# Designing a minibinder against Flavobacterium 2'-5' RNA ligase

This site on the 2'-5' RNA ligase of Flavobacterium asked a binder to handle two kinds of chemistry side by side. Its strands presented aromatic and aliphatic side chains, while a neighboring loop offered charged lysines and backbone groups. A 67-residue helical minibinder had to cover the greasy surface without leaving buried polar atoms short of partners.

Target sequence: MNKEKPKYLLAVMPSLEISSCVNEWKQSLIKEIGRFGSDKSLAHITVMGFNADSNQLSLWINGISTFCNNQPNHDIGFNGFASFGSYAYYVKPDNSSEKYLNNLIRNIHHHFGFKIKSPKSHMTIARELDEVRIERASKLFKNHDADFKFLCDGFTLRKFNETNKQYSDLIAEFKFSEQQLKLF

Starting binder: MDEMEKKMVAIAESMLDGGAPYDELEDLVETEELKERFMDIFFKLKRATGKDPSEQTWIFLDLYLGA

Computed backbone of the complex, before any changes:
């Protein structure tokens, strides 16, 4: 009998200060529009997801570690709110950070032999919305600053917890290489 | 229903039945307008059927979402 393999999410995590801010924004939005998709999730930028048993997980961890050994740290910024149609409301990266994050996502997918043509790096506030709730979110956040800056220095791997339906179980943290190019 | 919409419906139905038609979706919907149109179809079908996609499909759609 085949069992469903555990589920994993690889993500870039913002700073604790940014995570707290986004969580406060989610709580304010719940008061305005009620519960919504991802209202219990930690702030994150999704990089990749996969299913794995314990042997496969070891291969995934080794592959992710190998990828990370060649990645420099990179300062990234988020600088506004946006929506995807009537479905989702999110914090968007600035233009240079979007290019960096989208390339990072593509490169790690390619490292594992997968394709993804046009990833859209973002930090979700809410999903499973509708036109009315998007408008209410937009009004709520009209005067909020979404000017977040932090160092992208690695990935966090979390396991899906079937009890709380969140990727809450920390499995690993991967640091990028801090090699610096020295020019004289 | 036009041919593009028929293909979007088939992909959305596959996702709601636990399938993983990610390459097919990316080949079909390459613009932000088409992505939004697909998600409207997907959520209408999800509401009508009461089905849920796999978690991997949610992660793929998360990566796909943006504006």
């Amino acid at each position: 009998m085949n069992k469903e393999k555990p589920k994993y999410l690889l993500a870039v995590m913002p700073s604790l200060e940014i995570s707290s801010c986004v969580n406060e924004w989610k709580q304010s939005l719940i008061k305005e529009i009620g519960r919504f998709g991802s209202d219990k999730s930690l702030a994150h930028i999704t990089v990749m997801g996969f299913n794995a048993d314990s042997n496969q997980l070891s291969l995934w961890i080794n592959g992710i570690s190998t990828f990370c050994n060649n990645q420099p740290n990179h300062d990234i910024g988020f600088n506004g709110f946006a929506s995807f149609g009537s479905y989702a409301y999110y914090v968007k990266p600035d233009n240079s950070s979007e290019k960096y994050l989208n390339n990072l996502i593509r490169n790690i997918h390619h490292h594992f032999g997968f394709k993804i043509k046009s990833p859209k790096s973002h930090m979700t506030i809410a999903r499973e919305l509708d036109e009315v709730r998007i408008e209410r979110a937009s009004k709520l956040f009209k005067n909020h600053d979404a000017d977040f800056k932090f160092l992208c220095d690695g990935f966090t791997l979390r396991k899906f917890n079937e009890t709380n339906k969140q990727y809450s179980d920390l499995i690993a943290e991967f640091k990028f290489s801090e090699q610096q190019l020295k020019l004289f | 229903m036009d041919e593009m919409e028929k293909k979007m419906v088939a992909i959305a139905e596959s996702m709601l039945d636990g399938g993983a038609p990610y390459d097919e979706l990316e080949d079909l919907v390459e613009t932000e307008e088409l992505k939004e149109r697909f998600m409207d179809i997907f959520f209408k079908l999800k509401r009508a059927t009461g089905k849920d996609p796999s978690e991997q499909t949610w992660i793929f759609l998360d990566l796909y979402l943006g504006a």

All structures and binding effects described here were computed, and none were measured in a laboratory. Each round applied its swaps to the running best binder.

## The aromatic patch and the helix 4 contact

Round 1 tried M39F/L63V. Binder M39, on helix 3, had rested on target F84. Binder L63, on helix 4, had touched target T46, V47, I105 and I116 and shared a backbone hydrogen bond with K120. Predicted binding went up, and the pair became the running best. The new ring reached both F84 and Y87, the target's aromatic patch. The valine kept T46 and the backbone bond, while binder D62 settled against target T46 and binder Y64 against I116. A shorter side chain may have let helix 4 sit closer, though this round alone could not separate the swaps.

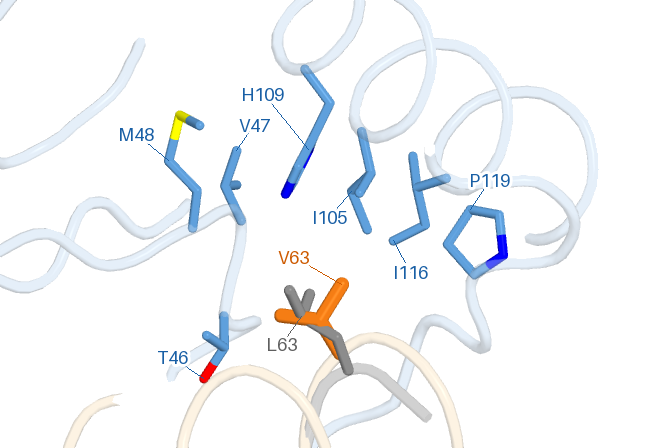
L63V near target T46, V47, I105 and I116, with the old side chain gray, the new one orange and target residues blue. Dashes in these pictures mark polar contacts in a single prediction; a bond that most other predictions lack is treated as absent in the text.

Round 2 tested K35A/V63I. Binder K35 had touched target F84 and bonded to the S118 backbone, and binder V63 had met target T46. With these swaps, modelled binding weakened, and neither was kept. The alanine retained only F84. The isoleucine spread to target V47, M48, H109 and I116, but binder E30 lost its salt bridge to target K117. Either lost polar contacts or crowding could have been responsible.

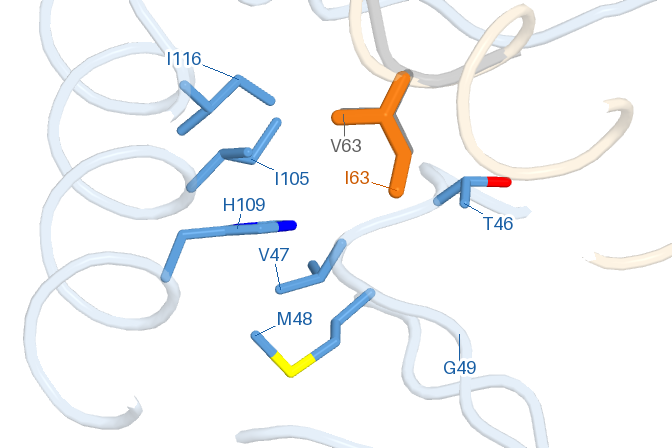
V63I among target T46, V47, M48, H109 and I116.

Round 3 made the reversal F39M, removing the binder ring that lay against target F84 and Y87. For this variant, predicted binding strength persisted, and F39 stayed in the running best. Methionine reached both target rings too, which pointed to L63V as the main source of the gain in round 1.

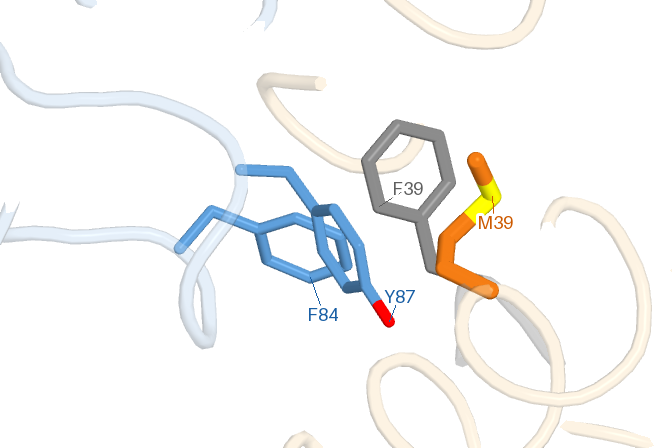
F39M beside target F84 and Y87.

Round 4 introduced F43Y/V63F. Binder F43 had leaned on target Y87 and E128, and binder V63 on T46. Computed binding went down sharply, and the pair was dropped. No reliable bound arrangement emerged, so there were no new contacts to read. A ring at binder position 63 may have been too bulky, but the added hydroxyl at 43 could not be ruled out.

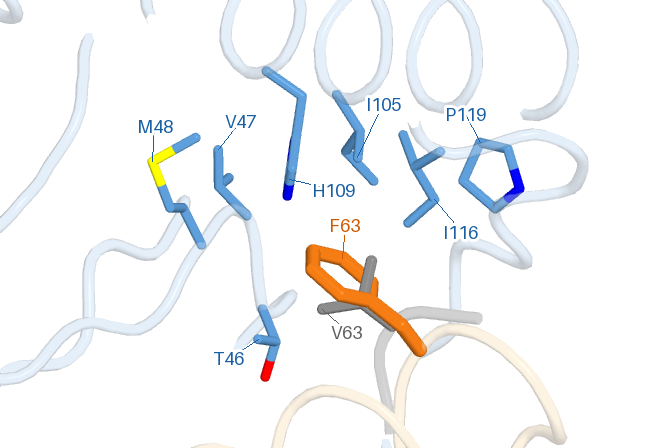
V63F with target T46, V47, I105 and I116.

Round 5 tried V63T, again at the binder valine next to target T46. With V63T, expected binding weakened, so valine stayed. Threonine kept the backbone bond to target K120 and touched I116, but neither it nor binder D62 nestled against T46. Because the two side chains are similar in shape, the likely cost was placing a hydroxyl in greasy surroundings.

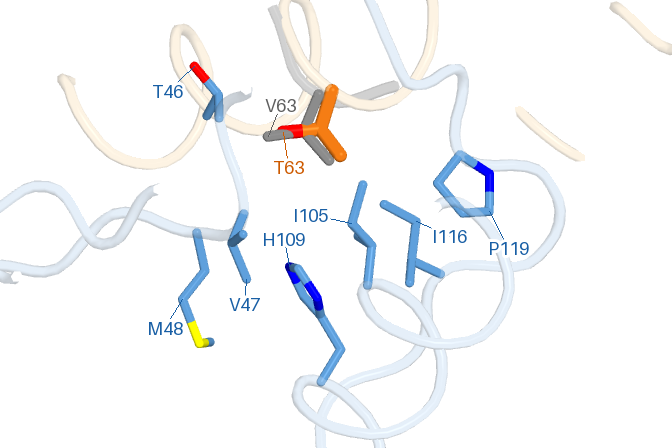
V63T near target T46, I116 and P119.

Round 6 tested F43M, replacing the binder ring that met target Y87 and E128. For the F43M variant, predicted binding strength grew greatly, and it became the running best. The methionine only grazed Y87. Elsewhere, hydrogen bonds formed from binder E26 to the target S118 backbone and from the binder L65 backbone to target K120, although some other contacts lapsed. A flexible chain in place of a rigid ring may have let the whole binder seat more comfortably.

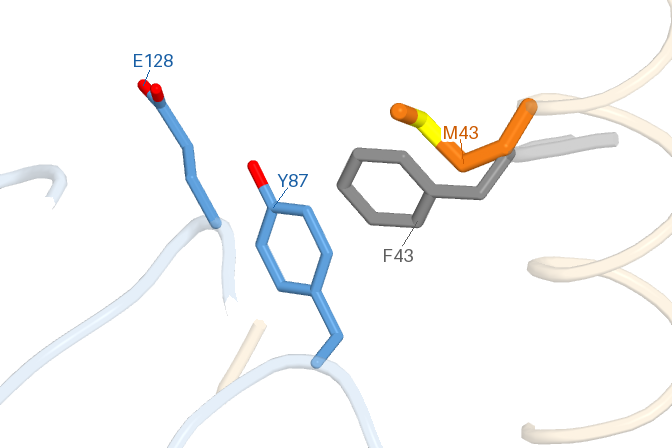
F43M beside target Y87 and E128.

## The binder's tail and the aromatic patch

Round 7 introduced E55M/A67M. Binder E55 had touched target K7 and hydrogen-bonded to Y167. The binder's last residue, A67, had touched target F84 and Y87, with its backbone bonded to R127. Modelled binding stayed put, and the running best was unchanged. M55 lay along target K7, G49 and F50, and M67 added backbone bonds to target H122 and T124. The extra contacts brought no evident benefit.

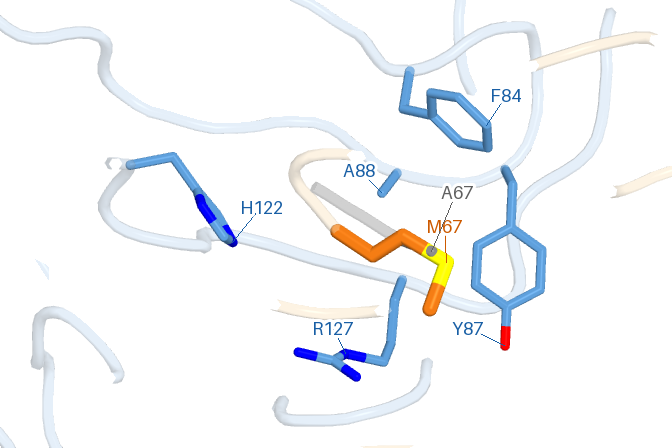
A67M among target F84, Y87, H122 and R127.

Round 8 tried F39V, at the binder residue spanning target F84 and Y87. With F39V, predicted binding weakened greatly, and phenylalanine was retained. Valine still touched both rings, but binder D23 left target K115, and the binder L65 backbone lost its bond to K120. A short, branched side chain probably covered the patch less well and shifted the binder.

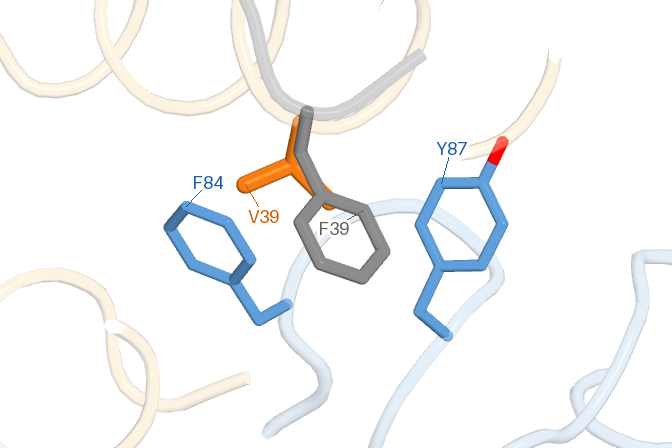
F39V beside target F84 and Y87.

Round 9 combined F39L/A67M, at two binder residues that had both touched target F84 and Y87. For this variant, computed binding strength shrank markedly, and it was set aside. Leucine still met both rings, M67 merely brushed target H122 and R127, and the contacts lost in round 8 disappeared again. Since A67M had been tolerated in round 7, suspicion fell on the branched leucine, although it was never tested alone.

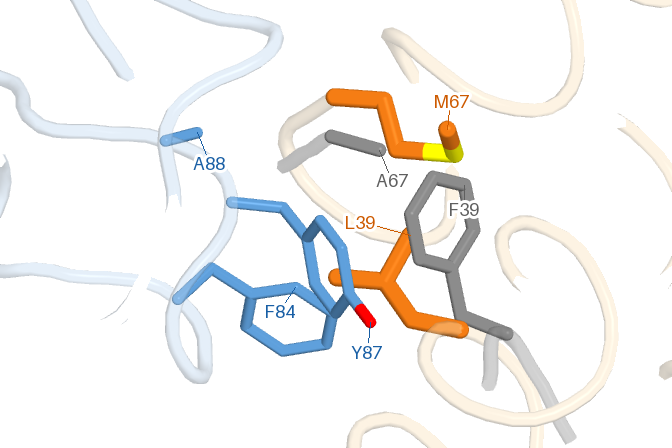
A67M and F39L with target F84, Y87 and A88.

Round 10 tested D23A/G66E. Binder D23 had touched target K115, while binder G66 had skimmed target F84, A88, Y90, K120 and H122. Predicted binding went down steeply, and both swaps were discarded. The alanine had no lasting partner. The glutamate pressed against Y90, K120 and H122 and hydrogen-bonded to Y90, while the binder L65 backbone bond to K120 broke. The tail may have needed glycine's small size or flexibility, but losing an acid beside K115 could also have mattered.

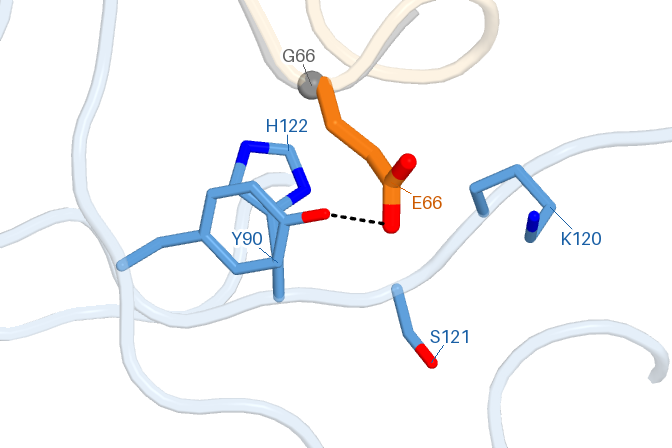
G66E among target Y90, K120 and H122.

Round 11 tried A67F, at the binder alanine that touched target F84 and Y87 and bonded to R127. With A67F, expected binding held steady, and alanine stayed. The ring met the same aromatics without the R127 bond, and binder D40 gained a hydrogen bond to Y87. The chain end was perhaps mobile enough to accommodate the bulk.

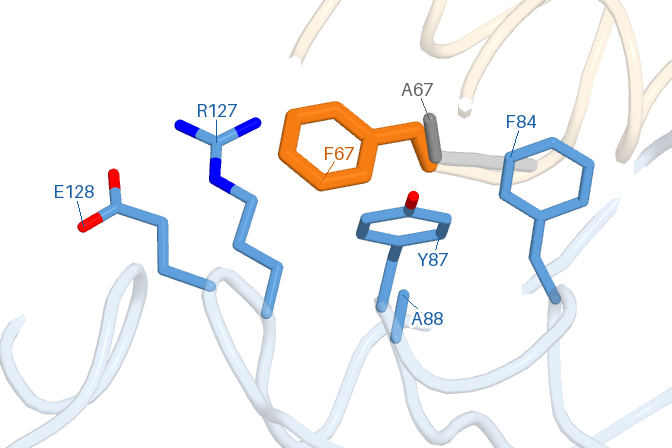
A67F near target F84, Y87 and R127.

## The lysine-rich loop and the surrounding contacts

Round 12 introduced E26Q/L61F. Binder E26 had lain against target I116 and K117, bonding to the backbone of K117 and S118. Binder L61 had made no consistent target contact. For this variant, predicted binding strength grew, and it became the running best. Q26 bonded to the target backbone at K115 and K117, and binder K35 picked up S118. Unlike a charged carboxylate, an amide can donate hydrogen bonds as well as accept them, which may have suited this loop. F61 also stayed clear of the target but might have helped within the binder's fold, so the credit remained undivided.

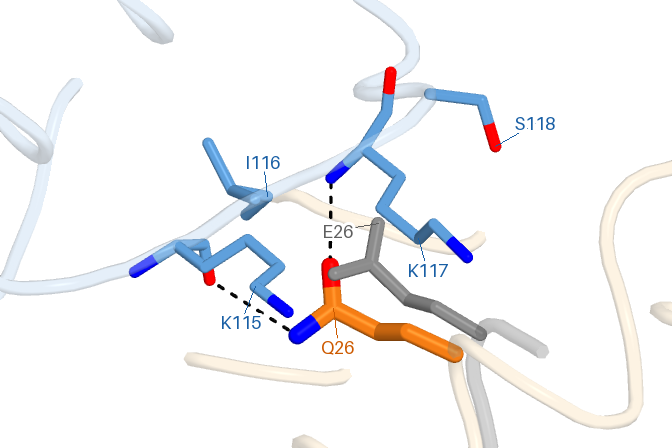
E26Q alongside target K115, I116, K117 and S118.

Round 13 tested K35L/E55Q. Binder K35 had touched target F84 and bonded to S118, and binder E55 had engaged target K7 and Y167. Computed binding stayed put, and neither swap was adopted. Leucine only grazed F84, and glutamine kept just K7. The lost hydrogen bonds seemed to be worth little, possibly because water could replace them.

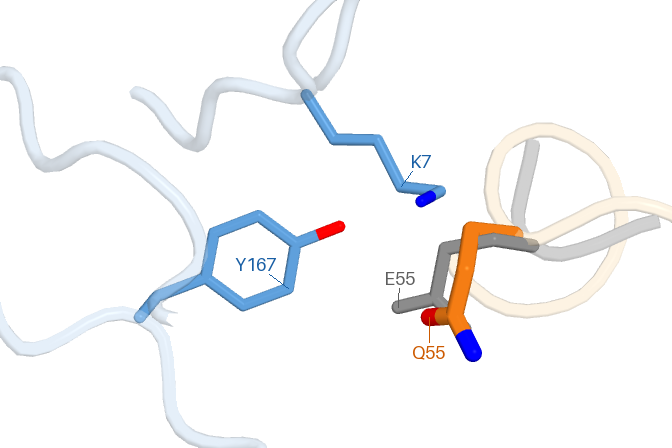
E55Q near target K7 and Y167.

Round 14 tried V63I/L65F. Binder V63 had touched target T46 and I116, and binder L65 had touched target F84. With this pair, modelled binding held steady, leaving the running best in place. Isoleucine added target V47, phenylalanine stayed on F84, and both kept their backbone bonds to K120. Isoleucine thus appeared tolerable here, suggesting that the decline in round 2 depended on K35A or on that earlier background.

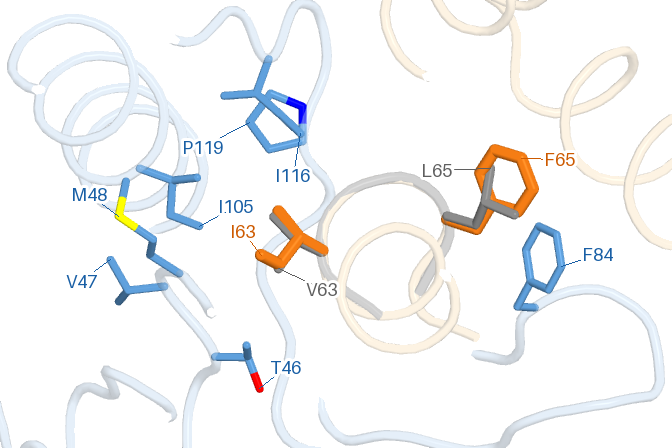
V63I and L65F with target T46, V47, F84 and I116.

Round 15 introduced Q56W, at a binder position with no regular target partner. For the Q56W variant, predicted binding strength persisted, and glutamine was retained. Tryptophan covered target K7, G49, F50 and N51, while binder D40 and M43 came away from target Y87. Gains on one side may have offset losses on the other.

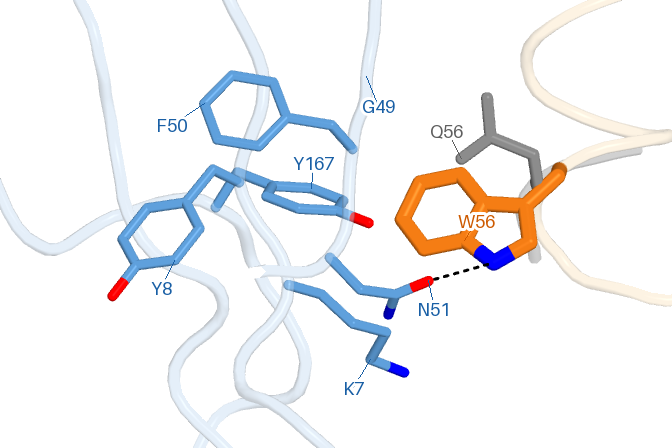
Q56W among target K7, G49, F50 and N51.

Round 16 tested E36D/M43R. Binder E36 had rested on target F84 and G85, and binder M43 on target Y87. Expected binding stayed put, and the pair was not carried forward. The shorter aspartate scarcely reached its neighbors, while arginine maintained contact with Y87. This fitted the idea that position 43 suited a flexible chain, even a charged one.

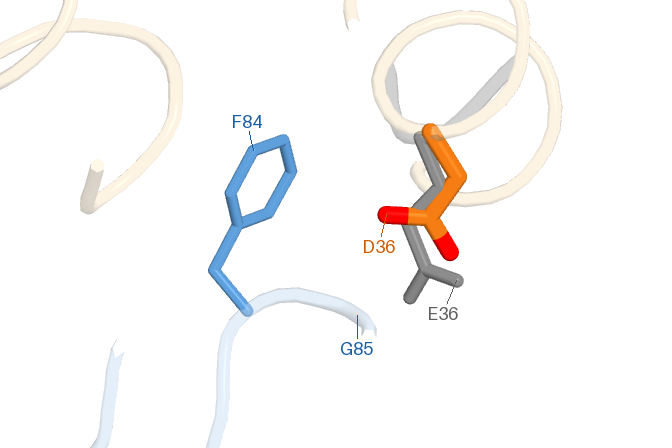
E36D beside target F84 and G85.

Round 17 tried K35H, at the binder lysine that touched target F84 and bonded to S118. With K35H, predicted binding held steady, and lysine stayed. Histidine kept F84 but lost S118, again suggesting that those hydrogen bonds were dispensable.

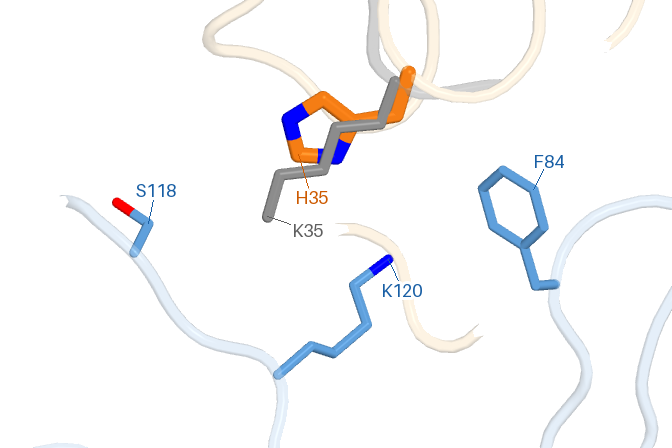
K35H near target F84, S118 and K120.

## The interface as a whole

The best design overall came from round 12 and carried E26Q/M39F/F43M/L61F/L63V. It was predicted to bind far better than the starting binder, and its interface was modelled with confidence.

Final binder: MDEMEKKMVAIAESMLDGGAPYDELQDLVETEELKERFFDIFMKLKRATGKDPSEQTWIFFDVYLGA

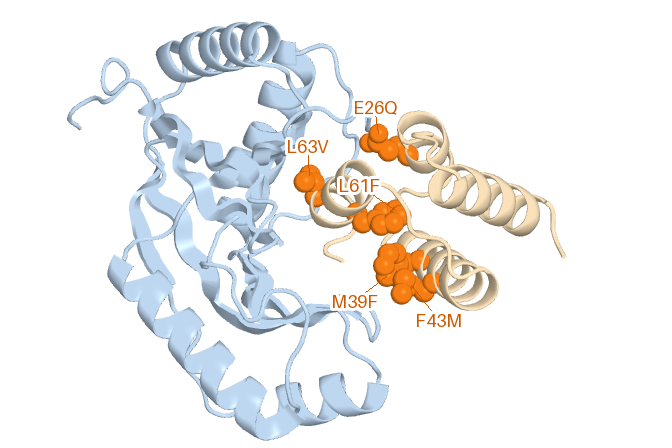
The final complex, with the target pale blue, the binder pale orange and the side chains that differ from the start as orange spheres.

The predictions favored a compact, nonpolar residue at binder position 63, preferably valine, against target T46 and I116. Around it, binder I59 covered target L9, M48 and G49, binder D62 hydrogen-bonded to target T46 and H122, and the binder backbone at 63 and 65 held target K120. Over the target's F84 and Y87, they favored phenylalanine at binder position 39, with methionine comparable where tested, and a flexible chain such as methionine at 43.

Along the target's lysine-rich loop, the preferred model paired binder D27 and E30 with K117 and binder E32 with K120, although these acids were never varied. It also placed binder Q26 against the loop backbone, a swap favored in company with F61. Binder positions 35, 36, 55, 56, 65 and 67 each tolerated some change, but added contact there did not reliably improve predicted binding.

The predictions argued against threonine at binder position 63, valine and probably leucine at 39, and phenylalanine at 43. They also strongly disfavored F43Y/V63F and D23A/G66E as pairs, which suggested caution about bulk at 63 and about replacing the tail's glycine.